# Fitting a minibinder to the helical face of a rubrerythrin domain

A helical surface rich in methionine, leucine and tyrosine poses a problem of shape: its greasy side chains invite burial, but a partner must cover them while accommodating the histidines and charged groups nearby. Such was the site on this target, a rubrerythrin diiron-binding domain-containing protein from Halobacteroidaceae. Nothing was measured at the bench; all structures and outcomes came from computational prediction.

Target sequence: MNNFTNKDLFRISKRLMEIKRDRAQTQRLNGDGLEHLLQEMYLSIEEQLRAAAYYRALADIAPNQFAAGMIEEFAADEREHAYQLQRAYERLTGETFVSEYEYEFDLNPDDYVEYLEERVIEETNDYKKYKSFYLMTDNNYLRDIFFNAMHDEMYHALREMYLIHRAMTDMGMM

Starting binder, 65 residues: DDEISDAFFDIIEVVDEFFESPSRDGSSNPKEFAEIAFSLARDVFPDNPELSKIFQDILKSFFGV

Backbone model:
Amino acid sequence: MNNFTNKDLFRISKRLMEIKRDRAQTQRLNGDGLEHLLQEMYLSIEEQLRAAAYYRALADIAPNQFAAGMIEEFAADEREHAYQLQRAYERLTGETFVSEYEYEFDLNPDDYVEYLEERVIEETNDYKKYKSFYLMTDNNYLRDIFFNAMHDEMYHALREMYLIHRAMTDMGMM
Amino acid sequence: DDEISDAFFDIIEVVDEFFESPSRDGSSNPKEFAEIAFSLARDVFPDNPELSKIFQDILKSFFGV
């Protein structure tokens, strides 16, 4: 039978109080931060749906099948991001997402390069946004969604710069 | 021409390597990836300084530099 010294009992009690305090503080921070992030995710679902519809319209006016096919891949990626965000939101909140908008775009083929330039900026902004979401949470399920979205947005921006190069070269614009 | 298209492919590969590496957490490695990518991108849009700036700004954003 071991005797505990007063020093041993103090150390054990102090450690238990530190564990309890840390757990309570972690729960409060995660709760507050998670609610904010979930609201940002809800808004982002609608933005991804808009982007998918925009890319479908852009693909319809693309100058060739290679460009159209690549832009259709971007549309599919944006829809998948919206689906993953929606599924995560509904699982974590119990609330149903309902899109309030139908998107219709009337794009002029003469402005194709300008549309790509606008998308490059929007994709770069979306990259920064999903990077910030990734940094806001320790939830691995959410981090995987945000990391994949970051990667696709970055990849879209780079491929759009390539499409601008090809369009300008094919038109003889030097 | 094919040389400029090859530069785009190489830039995409550099960005993919950075994105998949632990160094994306803000280590000194982002600077090394960025220097390679900027070197490749420097002359992609030789006659359009606005597009060249946009491309450089995109790369800066991705590498966090």
């Amino acid at each position: 039978m071991n005797n505990f010294t007063n020093k041993d009992l103090f150390r054990i009690s102090k450690r238990l109080m530190e564990i309890k305090r840390d757990r309570a503080q972690t729960q409060r921070l995660n709760g507050d931060g998670l609610e904010h992030l979930l609201q940002e995710m809800y808004l982002s679902i609608e933005e991804q749906l808009r982007a998918a519809a925009y890319y479908r319209a852009l693909a319809d006016i693309a100058p060739n099948q290679f460009a159209a096919g690549m832009i259709e891949e971007f549309a599919a990626d944006e829809r998948e991001h919206a689906y993953q965000l929606q599924r995560a939101y509904e699982r974590l909140t119990g609330e149903t997402f309902v899109s309030e908008y139908e998107y219709e775009f009337d794009l002029n083929p003469d402005d194709y390069v300008e549309y790509l330039e606008e998308r490059v900026i929007e994709e770069t902004n979306d990259y920064k946004k999903y990077k910030s979401f990734y940094l806001m949470t320790d939830n691995n399920y959410l981090r995987d969604i945000f990391f994949n979205a970051m990667h696709d947005e970055m990849y879209h921006a780079l491929r759009e710069m390539y499409l601008i190069h090809r369009a300008m070269t094919d038109m003889g614009m030097m | 021409d094919d040389e400029i298209s090859d530069a785009f492919f190489d830039i995409i590969e550099v960005v993919d390597e950075f994105f998949e590496s632990p160094s994306r957490d803000g280590s000194s490695n982002p600077k090394e990836f960025a220097e390679i990518a900027f070197s490749l991108a420097r002359d992609v849009f030789p006659d359009n300084p606005e597009l060249s700036k946009i491309f450089q700004d995109i790369l800066k954003s991705f590498f966090g530099v």

The binder met the target mainly through its helices 1 and 3. Along helix 1, F8, I12, V15 and F19 covered a strip running from the target's H165 to its F147. Binder helix 3 presented L51, I54, F55, I58 and F62 alongside. Each mutant was made from the best design so far and compared with it.

## Helix 3 and the C-terminal end of helix 1

F55→L lowered predicted affinity. The binder's F55, in helix 3, had rested against the target's M161, and with leucine the model could not place the binder reliably. Methionine sits well against aromatic rings, so the smaller aliphatic side chain may have been a poorer partner.

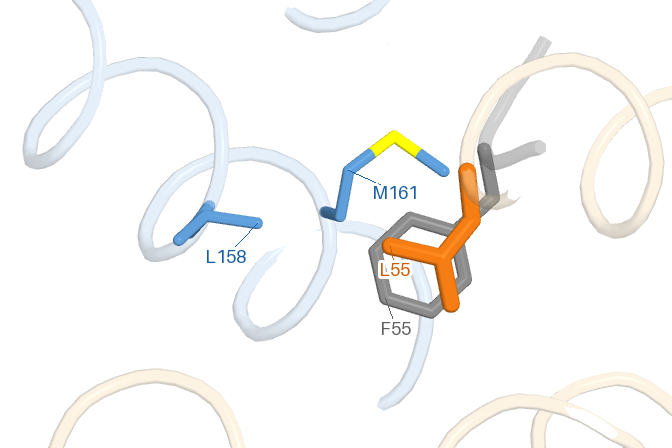
F55→L near target L158 and M161, with the old side chain gray, the new one orange and target residues blue. Each close-up shows one of several predicted models, with close polar atoms joined by dashes; only those that persist from model to model count as bonds in the text.

With P22→F/S23→R/S61→V, predicted affinity rose. Binder positions 22 and 23, in helix 1, had made no consistent contact. Now F22 met the target's Y134, while R23 formed a salt bridge with target D144 and lay against F147. In helix 3, binder S61 had only grazed the target, whereas valine settled against its K20, T124 and K128. Any of the three could have helped, and all were carried forward.

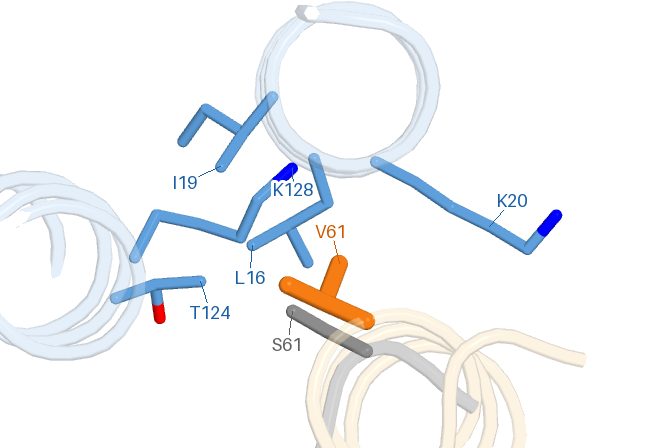
S61→V near target K20, T124 and K128, with the old binder laid onto the new pose.

L51→Q brought a steep fall in predicted affinity. This helix 3 leucine had covered the target's I164, H165 and M168; glutamine instead hydrogen-bonded to target E117. Elsewhere, binder R23 traded its salt bridge for a hydrogen bond to target N148. The new polar bonds apparently could not repay the loss of hydrophobic cover and an ion pair.

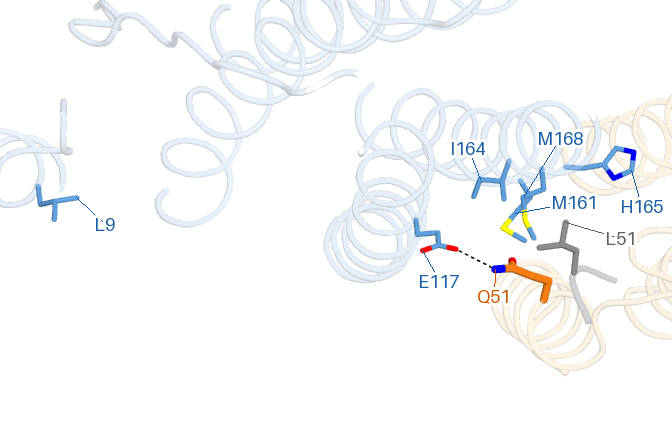
L51→Q among target E117, I164, H165 and M168.

Predicted affinity also dropped sharply with F19→V. The binder's phenylalanine had reached from helix 1 to target Y127, F147, M150 and H151, but valine touched only F147. Binder F22 lost target Y134, and the R23 salt bridge disappeared. Valine was probably too short to fill the space, and its β-branching also suits a helix poorly.

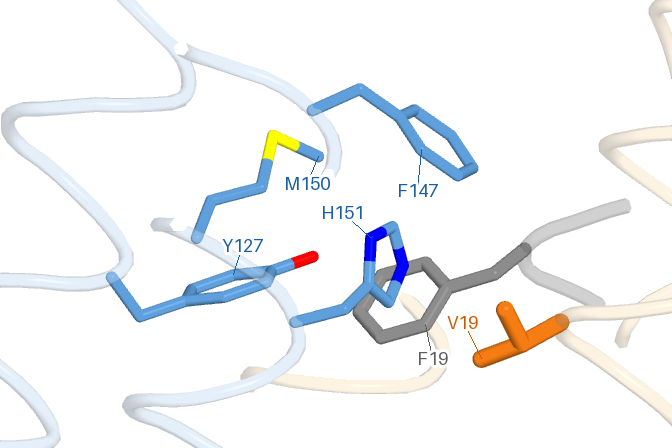
F19→V beside target Y127, F147, M150 and H151.

The mutant S5→V/I58→V/F62→H showed a large fall in predicted affinity and gave no trustworthy complex. In the binder, S5 of helix 1 had skimmed target Y162, I58 had touched target L16, V120 and M161, and F62 had lain against target Y127 and M154. A polar imidazole in that last setting was a plausible culprit, but the effects could not be separated.

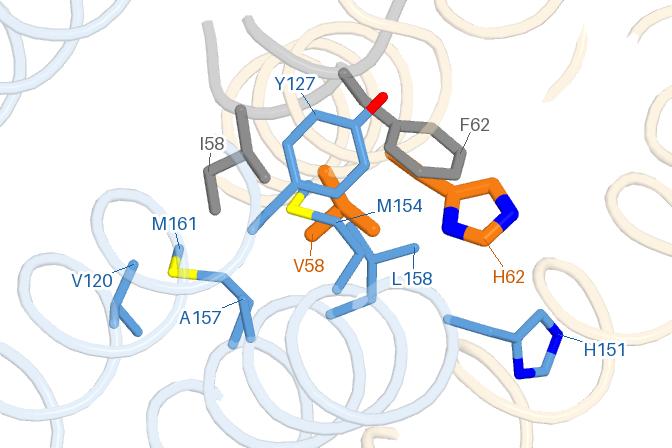
F62→H and I58→V near target V120, Y127, M154 and M161, with the mutant laid onto the earlier pose.

On its own, I58→V raised predicted affinity and was kept. The shorter helix 3 side chain retained target L16 but gave up V120 and M161, and binder L51 lost target M168. These losses do not explain the gain, though removing a methyl group may have eased crowding. The preceding mutant's fall therefore more likely involved position 5 or 62.

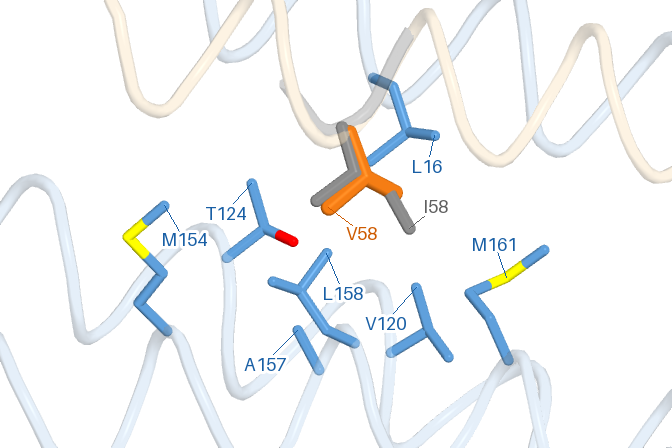
I58→V near target L16, V120 and M161.

F19→L produced a large rise in predicted affinity and joined the best design so far. Leucine kept the ring's contacts with target Y127, F147, H151 and M154, losing M150. Along helix 1, binder F8 shifted from target L158 and R159 to M161 and H165, V15 gained target L158, and F22 left target F147. Leucine seemingly supplied the reach that valine lacked while letting the helix seat better than phenylalanine had.

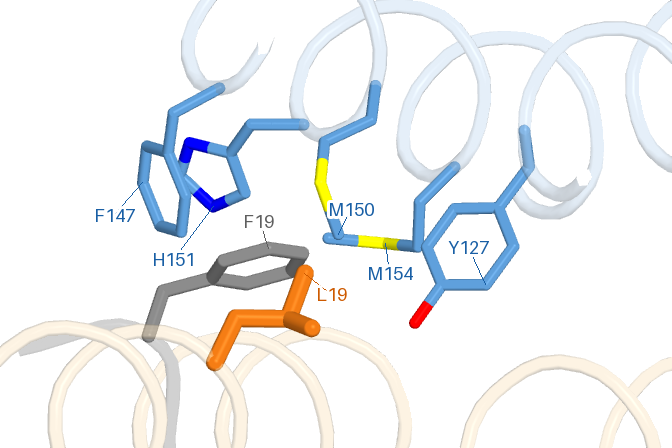
F19→L among target Y127, F147, M150, H151 and M154.

## The loop, position 62 and the N-terminal side of helix 1

V44→I left predicted affinity essentially level and was not adopted. This binder loop residue had no lasting contact as valine and merely brushed target H165 as isoleucine, while binder F22 picked up target M150. An extra methyl group on the periphery probably buried too little to matter.

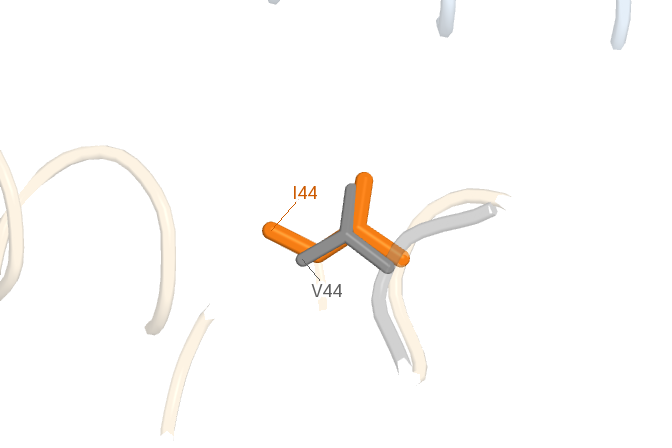
V44→I, with no target residue close enough to be drawn.

Predicted affinity fell heavily for S5→V/I12→M/F62→N, and the binder's placement became uncertain. By now binder S5 hydrogen-bonded to target Y162, which a valine side chain cannot do. Binder I12 had lain against target Y155 and L158, and F62 against target T124, Y127, M154, A157 and L158. Each mutation altered a contact, so blame could not be assigned from this mutant.

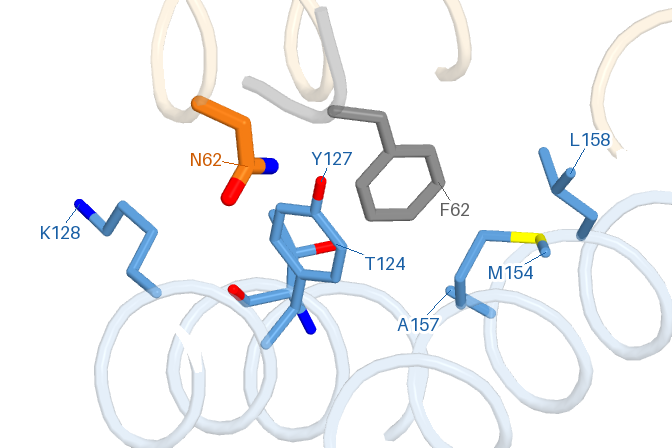
F62→N near target Y127, M154 and L158, with the triple mutant laid onto the earlier pose.

F62→N alone also caused a large fall in predicted affinity, with no dependable docking. Besides covering that mostly nonpolar patch, the binder's F62 had made a backbone hydrogen bond to target Y127. Asparagine has the same backbone groups, so the likelier trouble was its small, polar side chain, which is costly to strip of water. This mutation was enough to account for the preceding result.

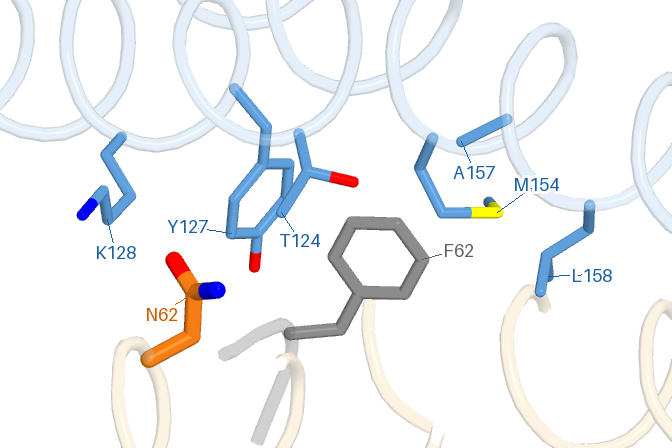
F62→N near target T124, Y127, M154 and A157, with the single mutant laid onto the earlier pose.

I12→M reduced predicted affinity. Methionine kept target Y155 and L158 and added R159, but its neighbours in binder helix 1 rearranged. I4 gained target Y162, S5 lost its hydrogen bond, and F8 slid from target M161 and H165 back to L158 and R159. The longer, more flexible side chain may have nudged the helix into a less favorable position.

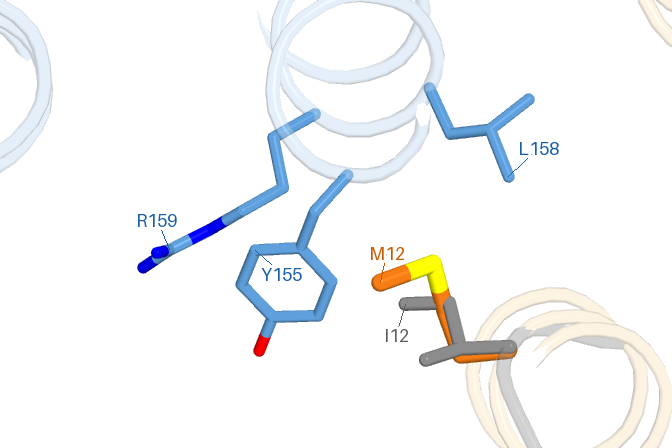
I12→M beside target Y155, L158 and R159, with the old binder laid onto the new pose.

Predicted affinity fell with D1→A as well. Neither residue at the binder's N-terminus made steady contact, so direct interactions offer no explanation. Binder S5 again lost its hydrogen bond and F8 again left target M161 and H165 for L158, despite new contacts from I4 and F22. An aspartate near the start of a helix can stabilize it, which might account for this indirect effect.

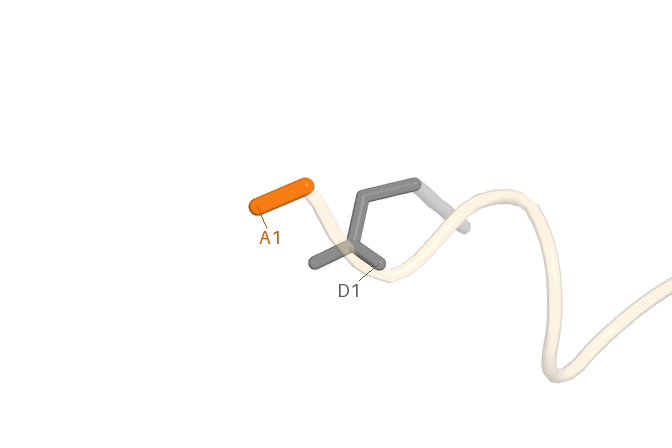
D1→A, with the old binder laid onto the new pose and no target residue near enough to be drawn.

F8→H sent predicted affinity far down, and the model no longer settled on a pose. This helix 1 phenylalanine had nestled against the target's M161, Y162 and H165. Histidine is aromatic too, but smaller and much more polar, suggesting that the position needed hydrophobic bulk as well as a flat ring.

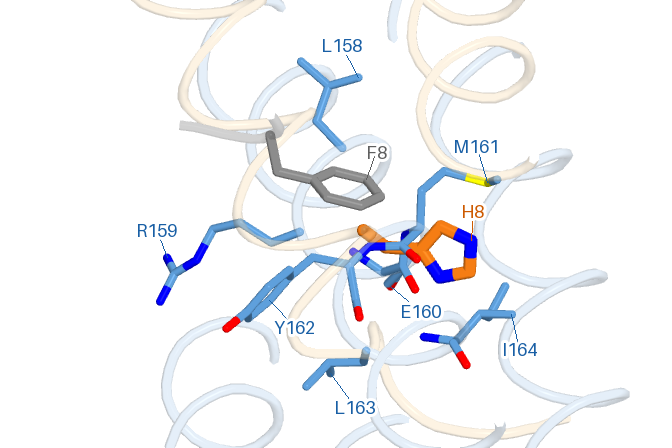
F8→H near target L158, M161 and Y162, with the mutant laid onto the earlier pose.

## Helix 3 and its surroundings

L59→A cut predicted affinity drastically, leaving no credible complex. The binder's L59 had only grazed target L158, hardly enough to explain the loss. It may instead have supported the binder's own core, holding helix 3 in position.

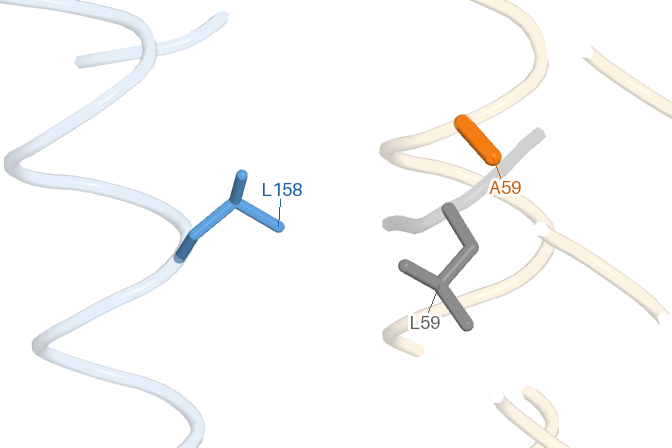
L59→A near target L158.

A large fall in predicted affinity followed I12→M/L51→A/F62→N, whose docking was unresolved. Alanine removed most of the binder side chain that had touched target E117, I164 and M168. Since the other two mutations were each unfavorable alone, this said little about alanine at position 51.

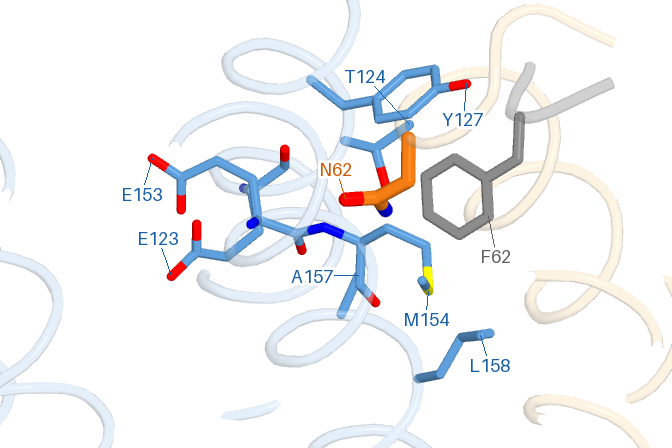
F62→N near target T124, Y127, M154 and L158, with the mutant laid onto the earlier pose.

With F62→I, predicted affinity held about steady, and phenylalanine was retained. Isoleucine preserved the backbone hydrogen bond to target Y127 and contact with M154 and L158, though it no longer leaned on T124, Y127 or A157. Binder I54 gained target M161. Set beside asparagine and the histidine-containing mutant, this suggested that position 62 needed a sizeable hydrophobic group, with aromaticity optional.

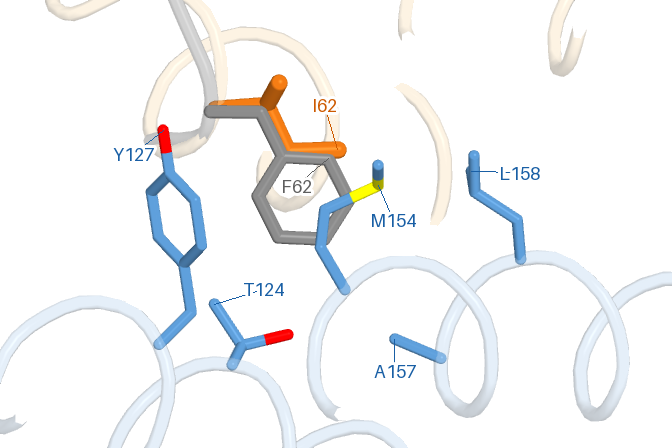
F62→I among target T124, Y127, M154, A157 and L158.

V61→A made no appreciable difference to predicted affinity, so valine stayed. Its contacts with target T124, Y127 and K128 faded to light touches, binder F62 lost target A157, and binder S5 lost its hydrogen bond. Neither the valine's contacts nor that bond appeared essential, hinting that positions 22 and 23 had mattered more in the earlier gain.

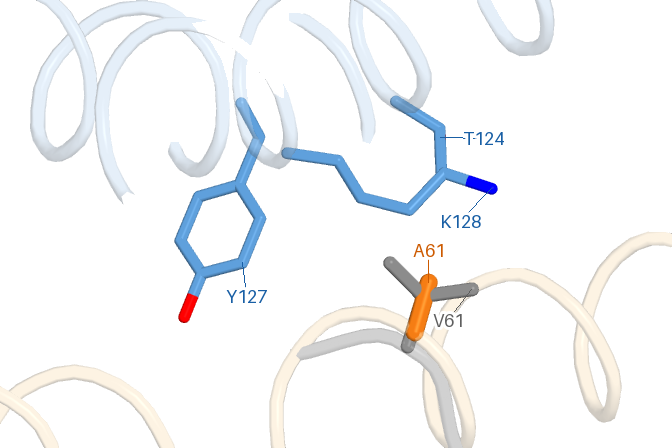
V61→A beside target T124, Y127 and K128.

For I12→M/F55→L/F62→N, predicted affinity plunged and no reliable pose emerged. The mutations altered the binder side chains facing target Y155, M161 and Y127, respectively. Each had been unfavorable alone, and there was no sign that they compensated for one another.

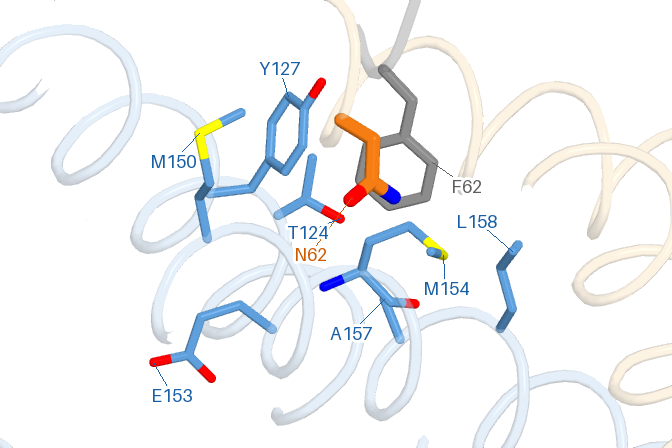
F62→N near target Y127, M150, M154 and L158, with the mutant laid onto the earlier pose.

V14→L/P49→E/F62→N likewise lowered predicted affinity greatly and left the binder without a convincing placement. Binder V14 in helix 1 and P49 in helix 3 had made no regular contact with the target. Asparagine at position 62 could explain the fall by itself, so the other mutations' effects remained unknown.

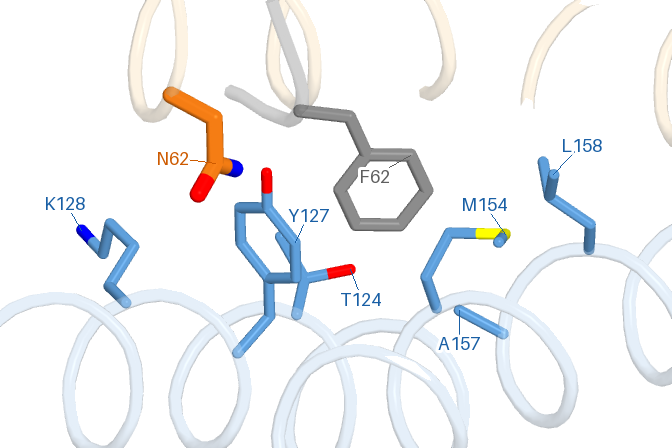
F62→N near target Y127, K128, M154 and A157, with the mutant laid onto the earlier pose.

## The whole interface

The best design overall carried F19→L/P22→F/S23→R/I58→V/S61→V. Its predicted affinity was far above that of the starting binder, and its interface was modelled with confidence.

Final binder: DDEISDAFFDIIEVVDEFLESFRRDGSSNPKEFAEIAFSLARDVFPDNPELSKIFQDVLKVFFGV

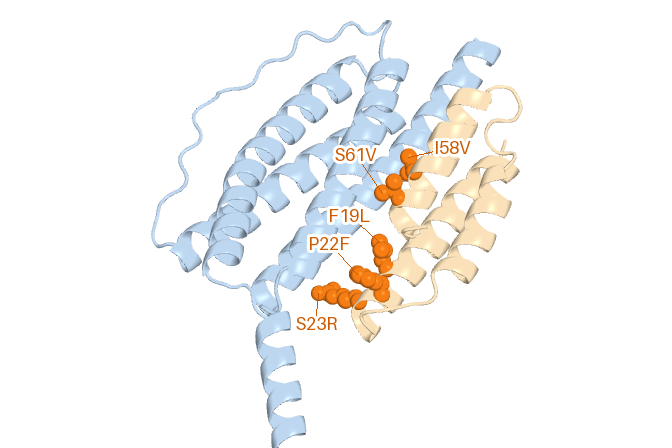
The final complex, with the target pale blue, the binder pale orange and side chains that differ from the start as orange spheres.

The predictions favor hydrophobic side chains of well-matched size along this target's helical face. They favor phenylalanine at binder position 8, against target M161, Y162 and H165, and at 55, against M161. They prefer isoleucine at 12, over target Y155 and L158, and leucine at 51, beside target I164 and M168. Binder position 19, facing target Y127, F147, H151 and M154, did best with leucine, and 58 with valine. At 62, either phenylalanine or isoleucine covered target M154 and L158 while the backbone bonded to Y127.

Around this core, the favored design paired binder D16 with target H151, F22 with target Y134 and R23 with target D144, although none was tested singly. Binder positions 44 and 61 tolerated modest changes in size. The predictions argue against polar side chains at 8, 51 and 62, against shrinking 19 to valine, and against trimming binder L59 or D1 to alanine merely because they make little or no contact with the target.